# An antibody Fv against the cytotoxic translational repressor of a toxin-antitoxin stability system

The starting Fv sat across a helical face of its target, the cytotoxic translational repressor of a toxin-antitoxin stability system, with CDR-H3 reaching to a neighbouring strand. All structures and binding outcomes here were computed rather than measured.

Target: MKKVVTTPAVDLALRTLGPDEVRRIHAWFVHLANWDGDPFVRENSHALAEVPGVRVFRTSTDTRIFFTIEGDTITVLDVAKKQSIITTAAH

Starting design: VH: EVQLVESGGGLVQPGGSLRLSCAASGFTLSIYSMHWVRQAPGKGLEWVAEFYPPTGKTYYADSVKGRFTISADTSKNTAYLQMNSLRAEDTAVYYCARINFFSGGSFDPPYLDYWGQGTLVTVSS VL: DIQMTQSPSSLSASVGDRVTITCRASQSIDYLLAWYQQKPGKAPKLLIYSAIILQSGVPSRFSGSRSGTDFTLTISSLQPEDFATYYCQQYLSTPLTFGQGTKVEIK

Predicted starting complex, target first:
Amino acid sequence: MKKVVTTPAVDLALRTLGPDEVRRIHAWFVHLANWDGDPFVRENSHALAEVPGVRVFRTSTDTRIFFTIEGDTITVLDVAKKQSIITTAAH
Amino acid sequence: EVQLVESGGGLVQPGGSLRLSCAASGFTLSIYSMHWVRQAPGKGLEWVAEFYPPTGKTYYADSVKGRFTISADTSKNTAYLQMNSLRAEDTAVYYCARINFFSGGSFDPPYLDYWGQGTLVTVSS
Amino acid sequence: DIQMTQSPSSLSASVGDRVTITCRASQSIDYLLAWYQQKPGKAPKLLIYSAIILQSGVPSRFSGSRSGTDFTLTISSLQPEDFATYYCQQYLSTPLTFGQGTKVEIK
Repeated sequence: MKKVVTTPAVDLALRTLGPDEVRRIHAWFVHLANWDGDPFVRENSHALAEVPGVRVFRTSTDTRIFFTIEGDTITVLDVAKKQSIITTAAH
Repeated sequence: EVQLVESGGGLVQPGGSLRLSCAASGFTLSIYSMHWVRQAPGKGLEWVAEFYPPTGKTYYADSVKGRFTISADTSKNTAYLQMNSLRAEDTAVYYCARINFFSGGSFDPPYLDYWGQGTLVTVSS
Repeated sequence: DIQMTQSPSSLSASVGDRVTITCRASQSIDYLLAWYQQKPGKAPKLLIYSAIILQSGVPSRFSGSRSGTDFTLTISSLQPEDFATYYCQQYLSTPLTFGQGTKVEIK
């Protein structure tokens, strides 16, 4: 399993959400942690052309998770929806 | 060291009230959900209530809704369960437990990682 | 509400046996399942979280697996200290529901 870490901005954004929604997002982080063993997460993740090194995981819902992989560590940079209010990545 | 210590259990008549306390040490309540889970004698575990600090909202099992109130006092680092209109079926050991949603840049799954030792509530005539 | 159906209700086993306990969720809960061990007169203790991840300090003879909505706790070689009741719990959504428990007894 890879180690998944979040940025302080992601942590702050998650604190605006209810507990069930945060639990759902954490489930997607478990999928990321299982990057090597979970073909769903690899098949539904794509590199961003605009930002070198950054990938987006398109979940089975309308949630998008922006992340990097460096060695055994995945860093979650942003969690967004189509009209997301949880992202602070614009700053 | 993380610790949770429940107190306030005892014998009470049906229709009575009790307030349970859950004193926390080794962490602050402001970043953890606090939960009450109960276990009737010889039975399984039943989730009862949640206090969710990010929004300040509370959540209850249908079996206790309207009768029980979960709260917290951050100055005392203590959570409470006010139990009113008690019934015989409320007889149980009551555990407090925590969930860490936010760990300051590390992923921490939101599961009940620490439990108190429980306090017995007996509702009987 | 999400129901957790746990089986068996009880089992008898000898020290050294491989023990398997199962839970089925009434709907998808993804990986959001925990396994707890409870000894008489004690609080539950977390063993496995996220269905498959071993909690720190828990012996490696414990393992968890997931296939869809079916979840398994395995003890590869039962030890005397493993006699307890085991519970699964979903934590995707409130109310956070538990299986009914599995009591593991020494034969």

Numbering runs sequentially along each chain. CDR-H2 covered the target around Pro19, while heavy-chain Gly105 and Phe107 paired their backbones with target Thr6 and Val4. The light chain lay along the target helix from Asp20 to His31, and both chains met at target Arg23. Each replacement was made in the best design so far, the baseline.

## CDR-H2 and the light-chain loops

The first design carried heavy-chain Y52V. This CDR-H2 tyrosine had hydrogen-bonded to the backbone of target Leu17 and rested against Gly18 and Pro19. Placed in the baseline, valine seemed unfavorable to predicted binding. It kept only the Pro19 contact, and CDR-H3 lost contacts with target Val22 and Thr6. Valine was probably too short to cover the loop, and it had no hydroxyl to offer.

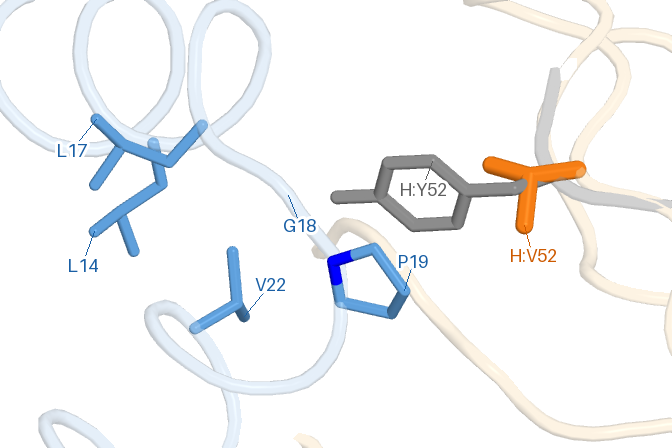
Heavy-chain Y52V, old side chain gray and new orange, with target residues including Leu17, Gly18 and Pro19 in blue. Only one of the repeated predictions is pictured each time, with dashes for its possible hydrogen bonds; only those that persist from model to model count as bonds in the text.

Light-chain I52L changed a CDR-L2 residue that lay against target Met1. With leucine, the Fv was predicted to bind as before, so isoleucine stayed. Leucine made no steady contact, suggesting that this touch on the target's N-terminus was worth little.

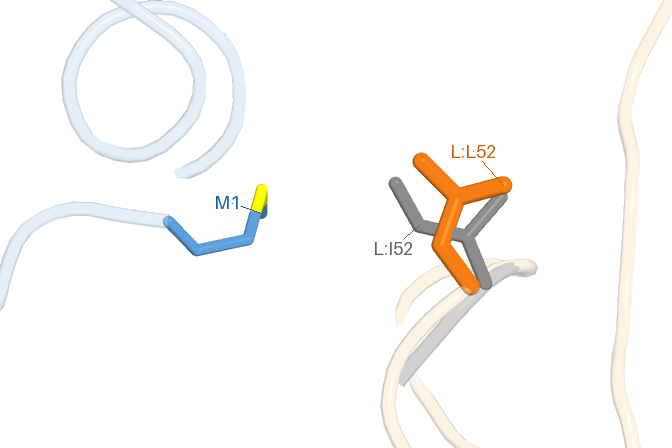
Light-chain I52L beside target Met1.

Light-chain Y91R replaced a CDR-L3 tyrosine whose backbone hydrogen-bonded to target Arg23. Set against the baseline, it was an equivalent binder in the model and was not kept. The new arginine only grazed Arg23. Light-chain Leu96 gained contact with that residue, while heavy-chain Phe102 and Pro110 lost target contacts, so gains and losses may have cancelled.

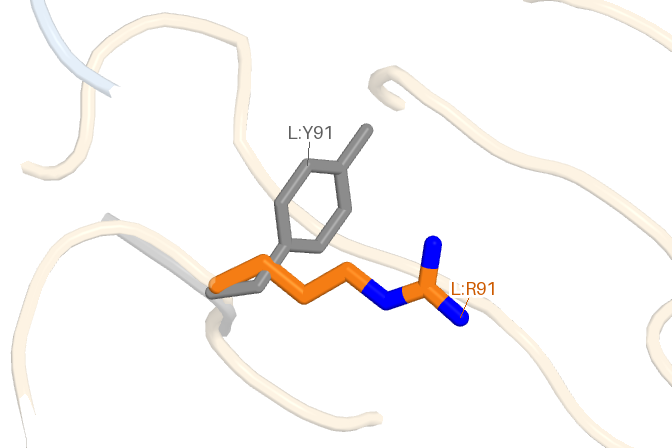
Light-chain Y91R, with no target residue near enough to draw.

Light-chain L32F enlarged a CDR-L1 side chain nestled against target Arg23 and Ala27. This design was expected to bind less avidly than the baseline. Phenylalanine touched the same residues, so the contacts did not explain the loss.

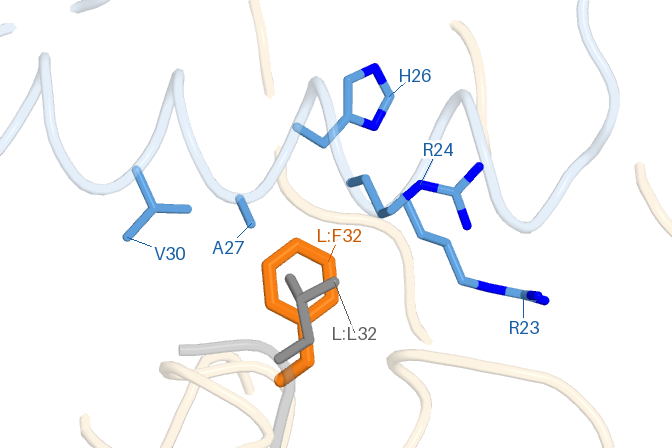
Light-chain L32F with target Arg23, Ala27 and their neighbours.

Light-chain T94R altered a CDR-L3 position whose backbone hydrogen-bonded to target Asp20. The replacement appeared strongly unfavorable to modelled binding. Arginine formed a salt bridge with Asp20 but brought its charge close to target Arg23, and heavy-chain Phe102 lost target Val22. Repulsion probably outweighed the new ion pair.

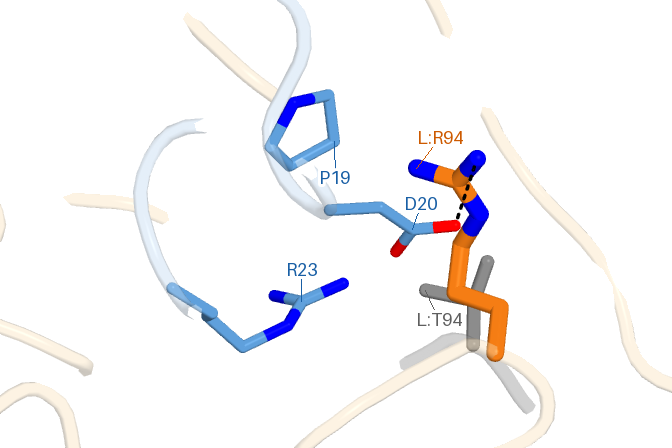
Light-chain T94R with target Pro19, Asp20 and Arg23.

## CDR-H3 and the light chain along the helix

Heavy-chain I99D replaced a CDR-H3 isoleucine that only brushed target Arg23. With aspartate there, the Fv was predicted to bind more tightly, and this became the baseline. Asp99 formed a salt bridge with Arg23, joining the one from heavy-chain Glu50. Nearby, heavy-chain Pro109 took over the target His26 contact from Pro110, which also left Arg23. Giving the arginine another charged partner was the likely source of the gain.

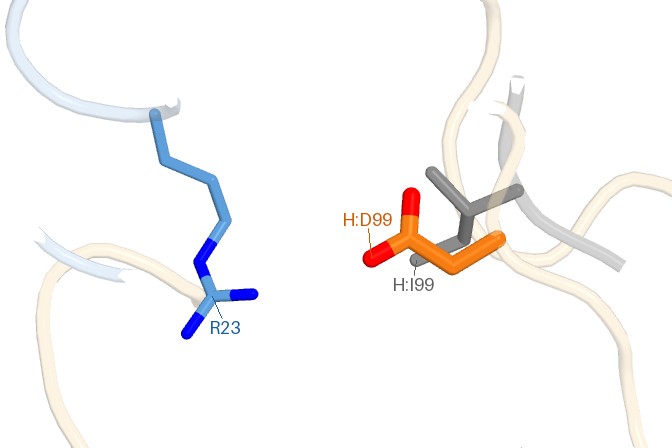
Heavy-chain I99D beside target Arg23.

Farther along CDR-H3, heavy-chain S106Y replaced a serine that scarcely reached target Val4. The design was computed to be an equivalent binder, and serine was retained. Tyrosine lay against target Lys3 and Val5, and light-chain Asp30 gained packing with target His31, but heavy-chain Pro109 lost His26. Covering more of the strand apparently brought no net benefit.

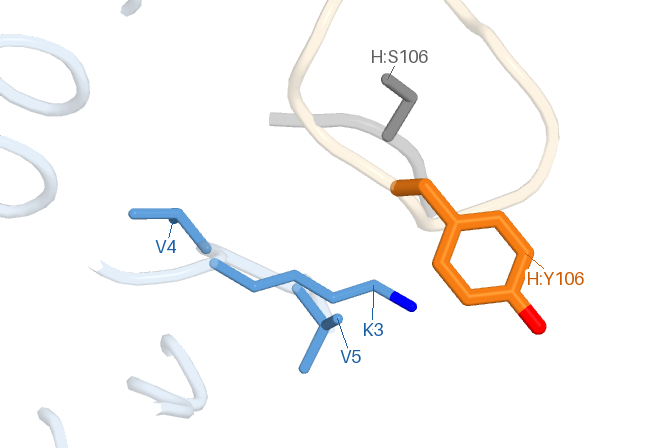
Heavy-chain S106Y with target Lys3, Val4 and Val5.

Light-chain D30K reversed a charge in CDR-L1, where aspartate had made a salt bridge with target Arg24, touched Ala27 and hydrogen-bonded to His31. The design was expected to bind far less avidly than the baseline. Lysine leaned on target Ala27 and Trp28 but kept neither polar interaction. Their loss, together with a positive charge near Arg24, probably accounted for the drop.

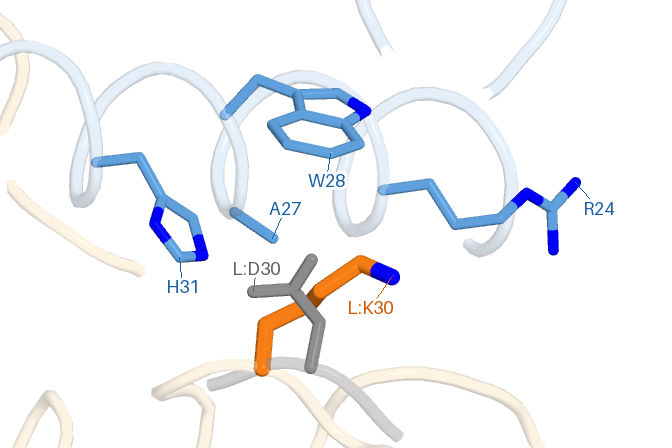
Light-chain D30K with target Arg24, Ala27, Trp28 and His31.

Light-chain L96F replaced a CDR-L3 leucine that now rested against target Arg23. It seemed favorable to predicted binding and joined heavy-chain I99D in the baseline. Phenylalanine kept the Arg23 contact, although light-chain Tyr91 lost its backbone hydrogen bond there and heavy-chain Pro54 left target Arg15. A broad aromatic face may have suited arginine better, perhaps through a cation-π interaction.

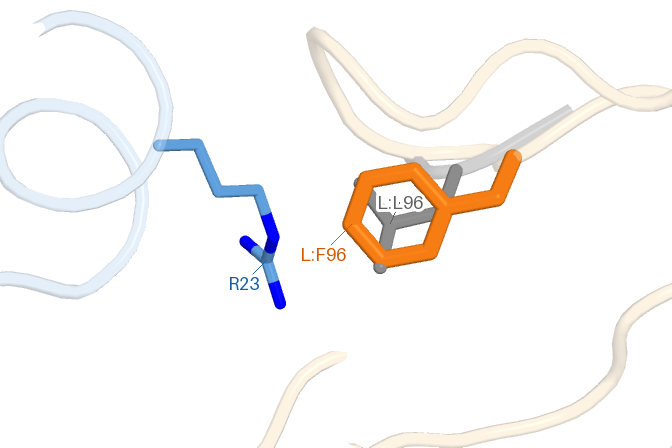
Light-chain L96F beside target Arg23.

Light-chain D30A trimmed the CDR-L1 aspartate, which in this baseline touched target Ala27 and hydrogen-bonded to His31, without the Arg24 salt bridge. With alanine, the Fv was predicted to bind much more loosely. The methyl group hardly reached Ala27 or His31, and heavy-chain Pro109 lost target His26, though contacts with Arg15 and Arg23 returned elsewhere. The carboxylate apparently mattered even without a formal ion pair.

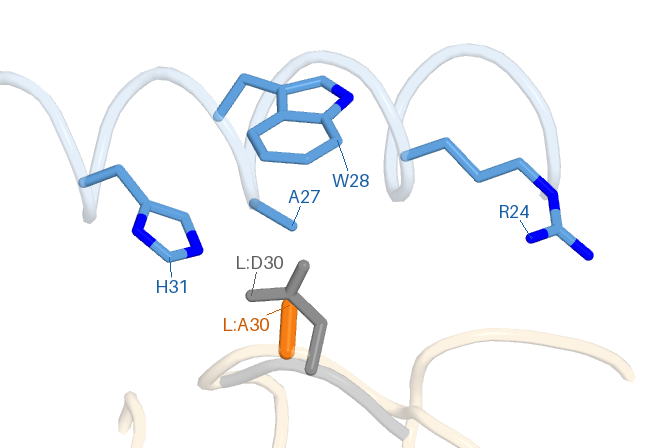
Light-chain D30A with target Arg24, Ala27, Trp28 and His31.

Light-chain Y91D put an acid where tyrosine now only skimmed target Arg23. Against the baseline, it was a far weaker binder in the model. Aspartate regained the backbone hydrogen bond to Arg23 but made no salt bridge, while heavy-chain Phe101 lost target Pro19 and Pro109 lost His26. Since arginine had been tolerated here earlier, a large side chain may help support the neighbouring loops.

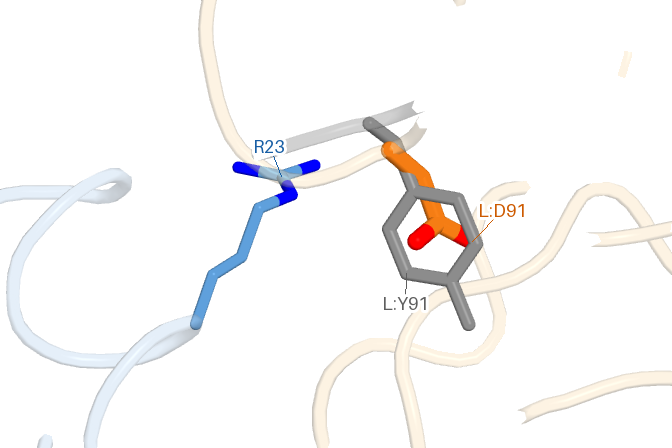
Light-chain Y91D beside target Arg23.

## Around the target helix and strand

Heavy-chain E50N replaced the CDR-H2 glutamate that formed a salt bridge with target Arg23. The design was expected to bind less avidly than the baseline. Asparagine, shorter and neutral, had no lasting target contact. Heavy-chain Asp99 apparently had not made the glutamate redundant.

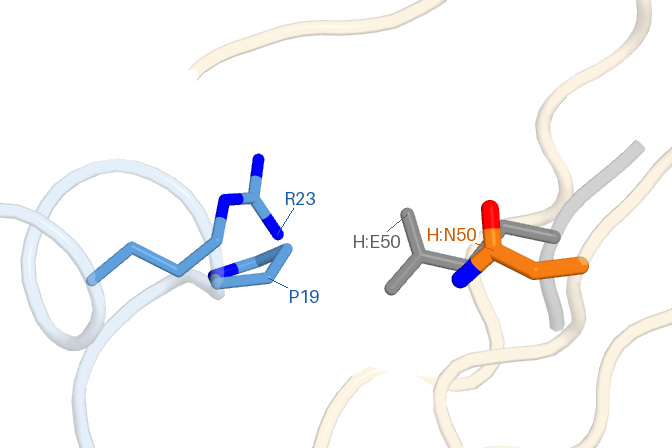
Heavy-chain E50N with target Pro19 and Arg23.

Light-chain D30P put proline in place of the aspartate contacting target Ala27 and His31. It appeared strongly unfavorable to computed binding. Proline merely grazed both residues, while heavy-chain Pro54 regained target Arg15. Backbone strain was possible, but the missing carboxylate and His31 hydrogen bond offered a simpler explanation, shared with lysine and alanine.

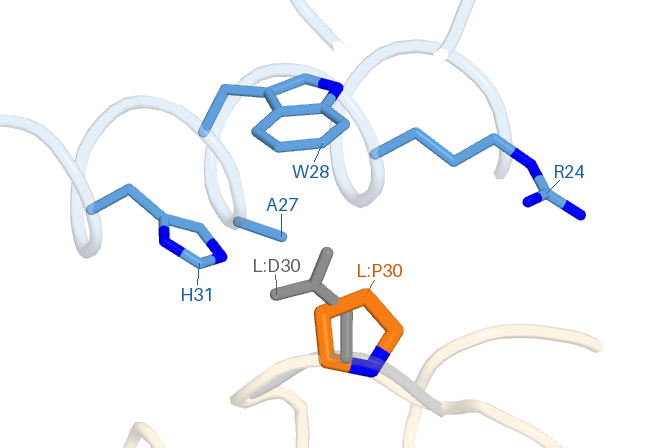
Light-chain D30P with target Arg24, Ala27, Trp28 and His31.

Light-chain F96I exchanged the ring lying against target Arg23 for a branched aliphatic side chain. With isoleucine, the Fv was predicted to bind more loosely. It made only glancing contact with Arg23, and contacts gained elsewhere with target Arg15, Pro19 and Asp20 did not compensate. Leucine and isoleucine both trailing phenylalanine suggested a preference for the ring's reach or aromaticity.

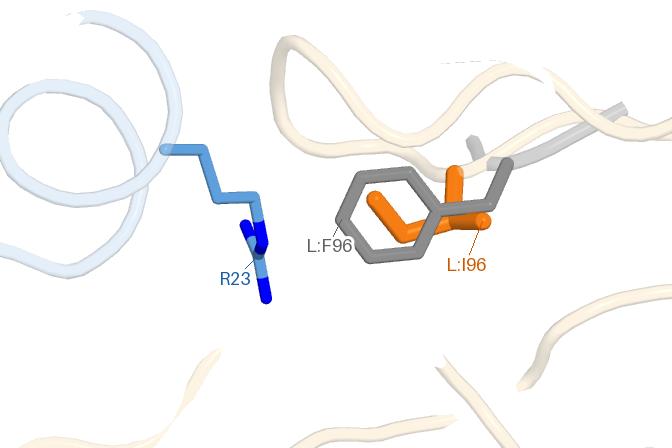
Light-chain F96I beside target Arg23.

Heavy-chain S106D replaced the CDR-H3 serine that lightly touched target Val4 and Val5. Compared with the baseline, it was modelled as a weaker binder. Aspartate lay against target Lys3 and formed a salt bridge with it, so the contacts did not account for the result. Desolvating the charge may have cost more than the pair returned.

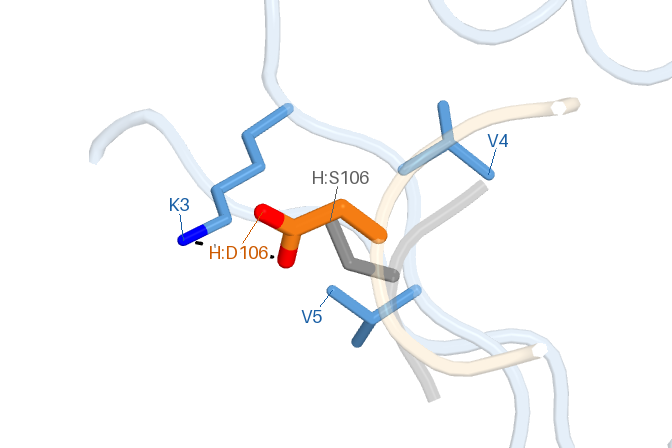
Heavy-chain S106D with target Lys3, Val4 and Val5.

## The whole interface

The best design was heavy-chain I99D/light-chain L96F, predicted to bind far more tightly than the start, with a confidently modelled interface.

Final design: VH: EVQLVESGGGLVQPGGSLRLSCAASGFTLSIYSMHWVRQAPGKGLEWVAEFYPPTGKTYYADSVKGRFTISADTSKNTAYLQMNSLRAEDTAVYYCARDNFFSGGSFDPPYLDYWGQGTLVTVSS VL: DIQMTQSPSSLSASVGDRVTITCRASQSIDYLLAWYQQKPGKAPKLLIYSAIILQSGVPSRFSGSRSGTDFTLTISSLQPEDFATYYCQQYLSTPFTFGQGTKVEIK

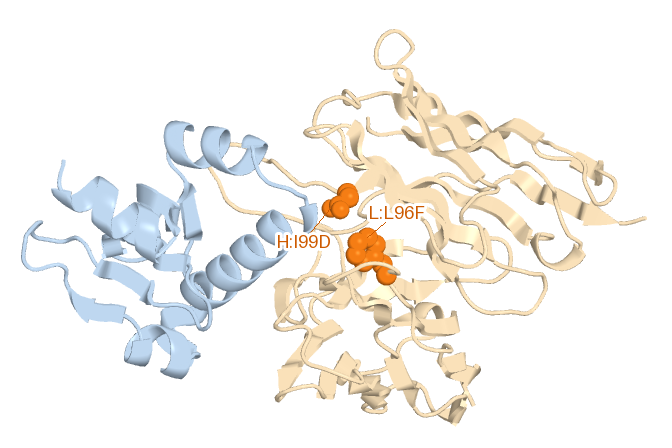
The final complex, target pale blue and binder pale orange, with heavy-chain I99D and light-chain L96F as orange spheres.

The predictions favored a binder that surrounds target Arg23, with acids at heavy-chain 50 and 99 and an aromatic ring at light-chain 96. They also favored aspartate at light-chain 30 facing target His31, tyrosine at heavy-chain 52 over target Leu17 to Pro19, and a large residue at light-chain 91. Heavy-chain Phe101, Phe102, Gly105 and Phe107 supplied hydrophobic contact and strand pairing, though none was itself replaced.

The predictions disfavored arginine at light-chain 94, phenylalanine for leucine at light-chain 32, and aspartate at light-chain 91 or heavy-chain 106. A new salt bridge was not enough by itself: the predicted gains came from acidic and aromatic side chains that directly engaged target Arg23.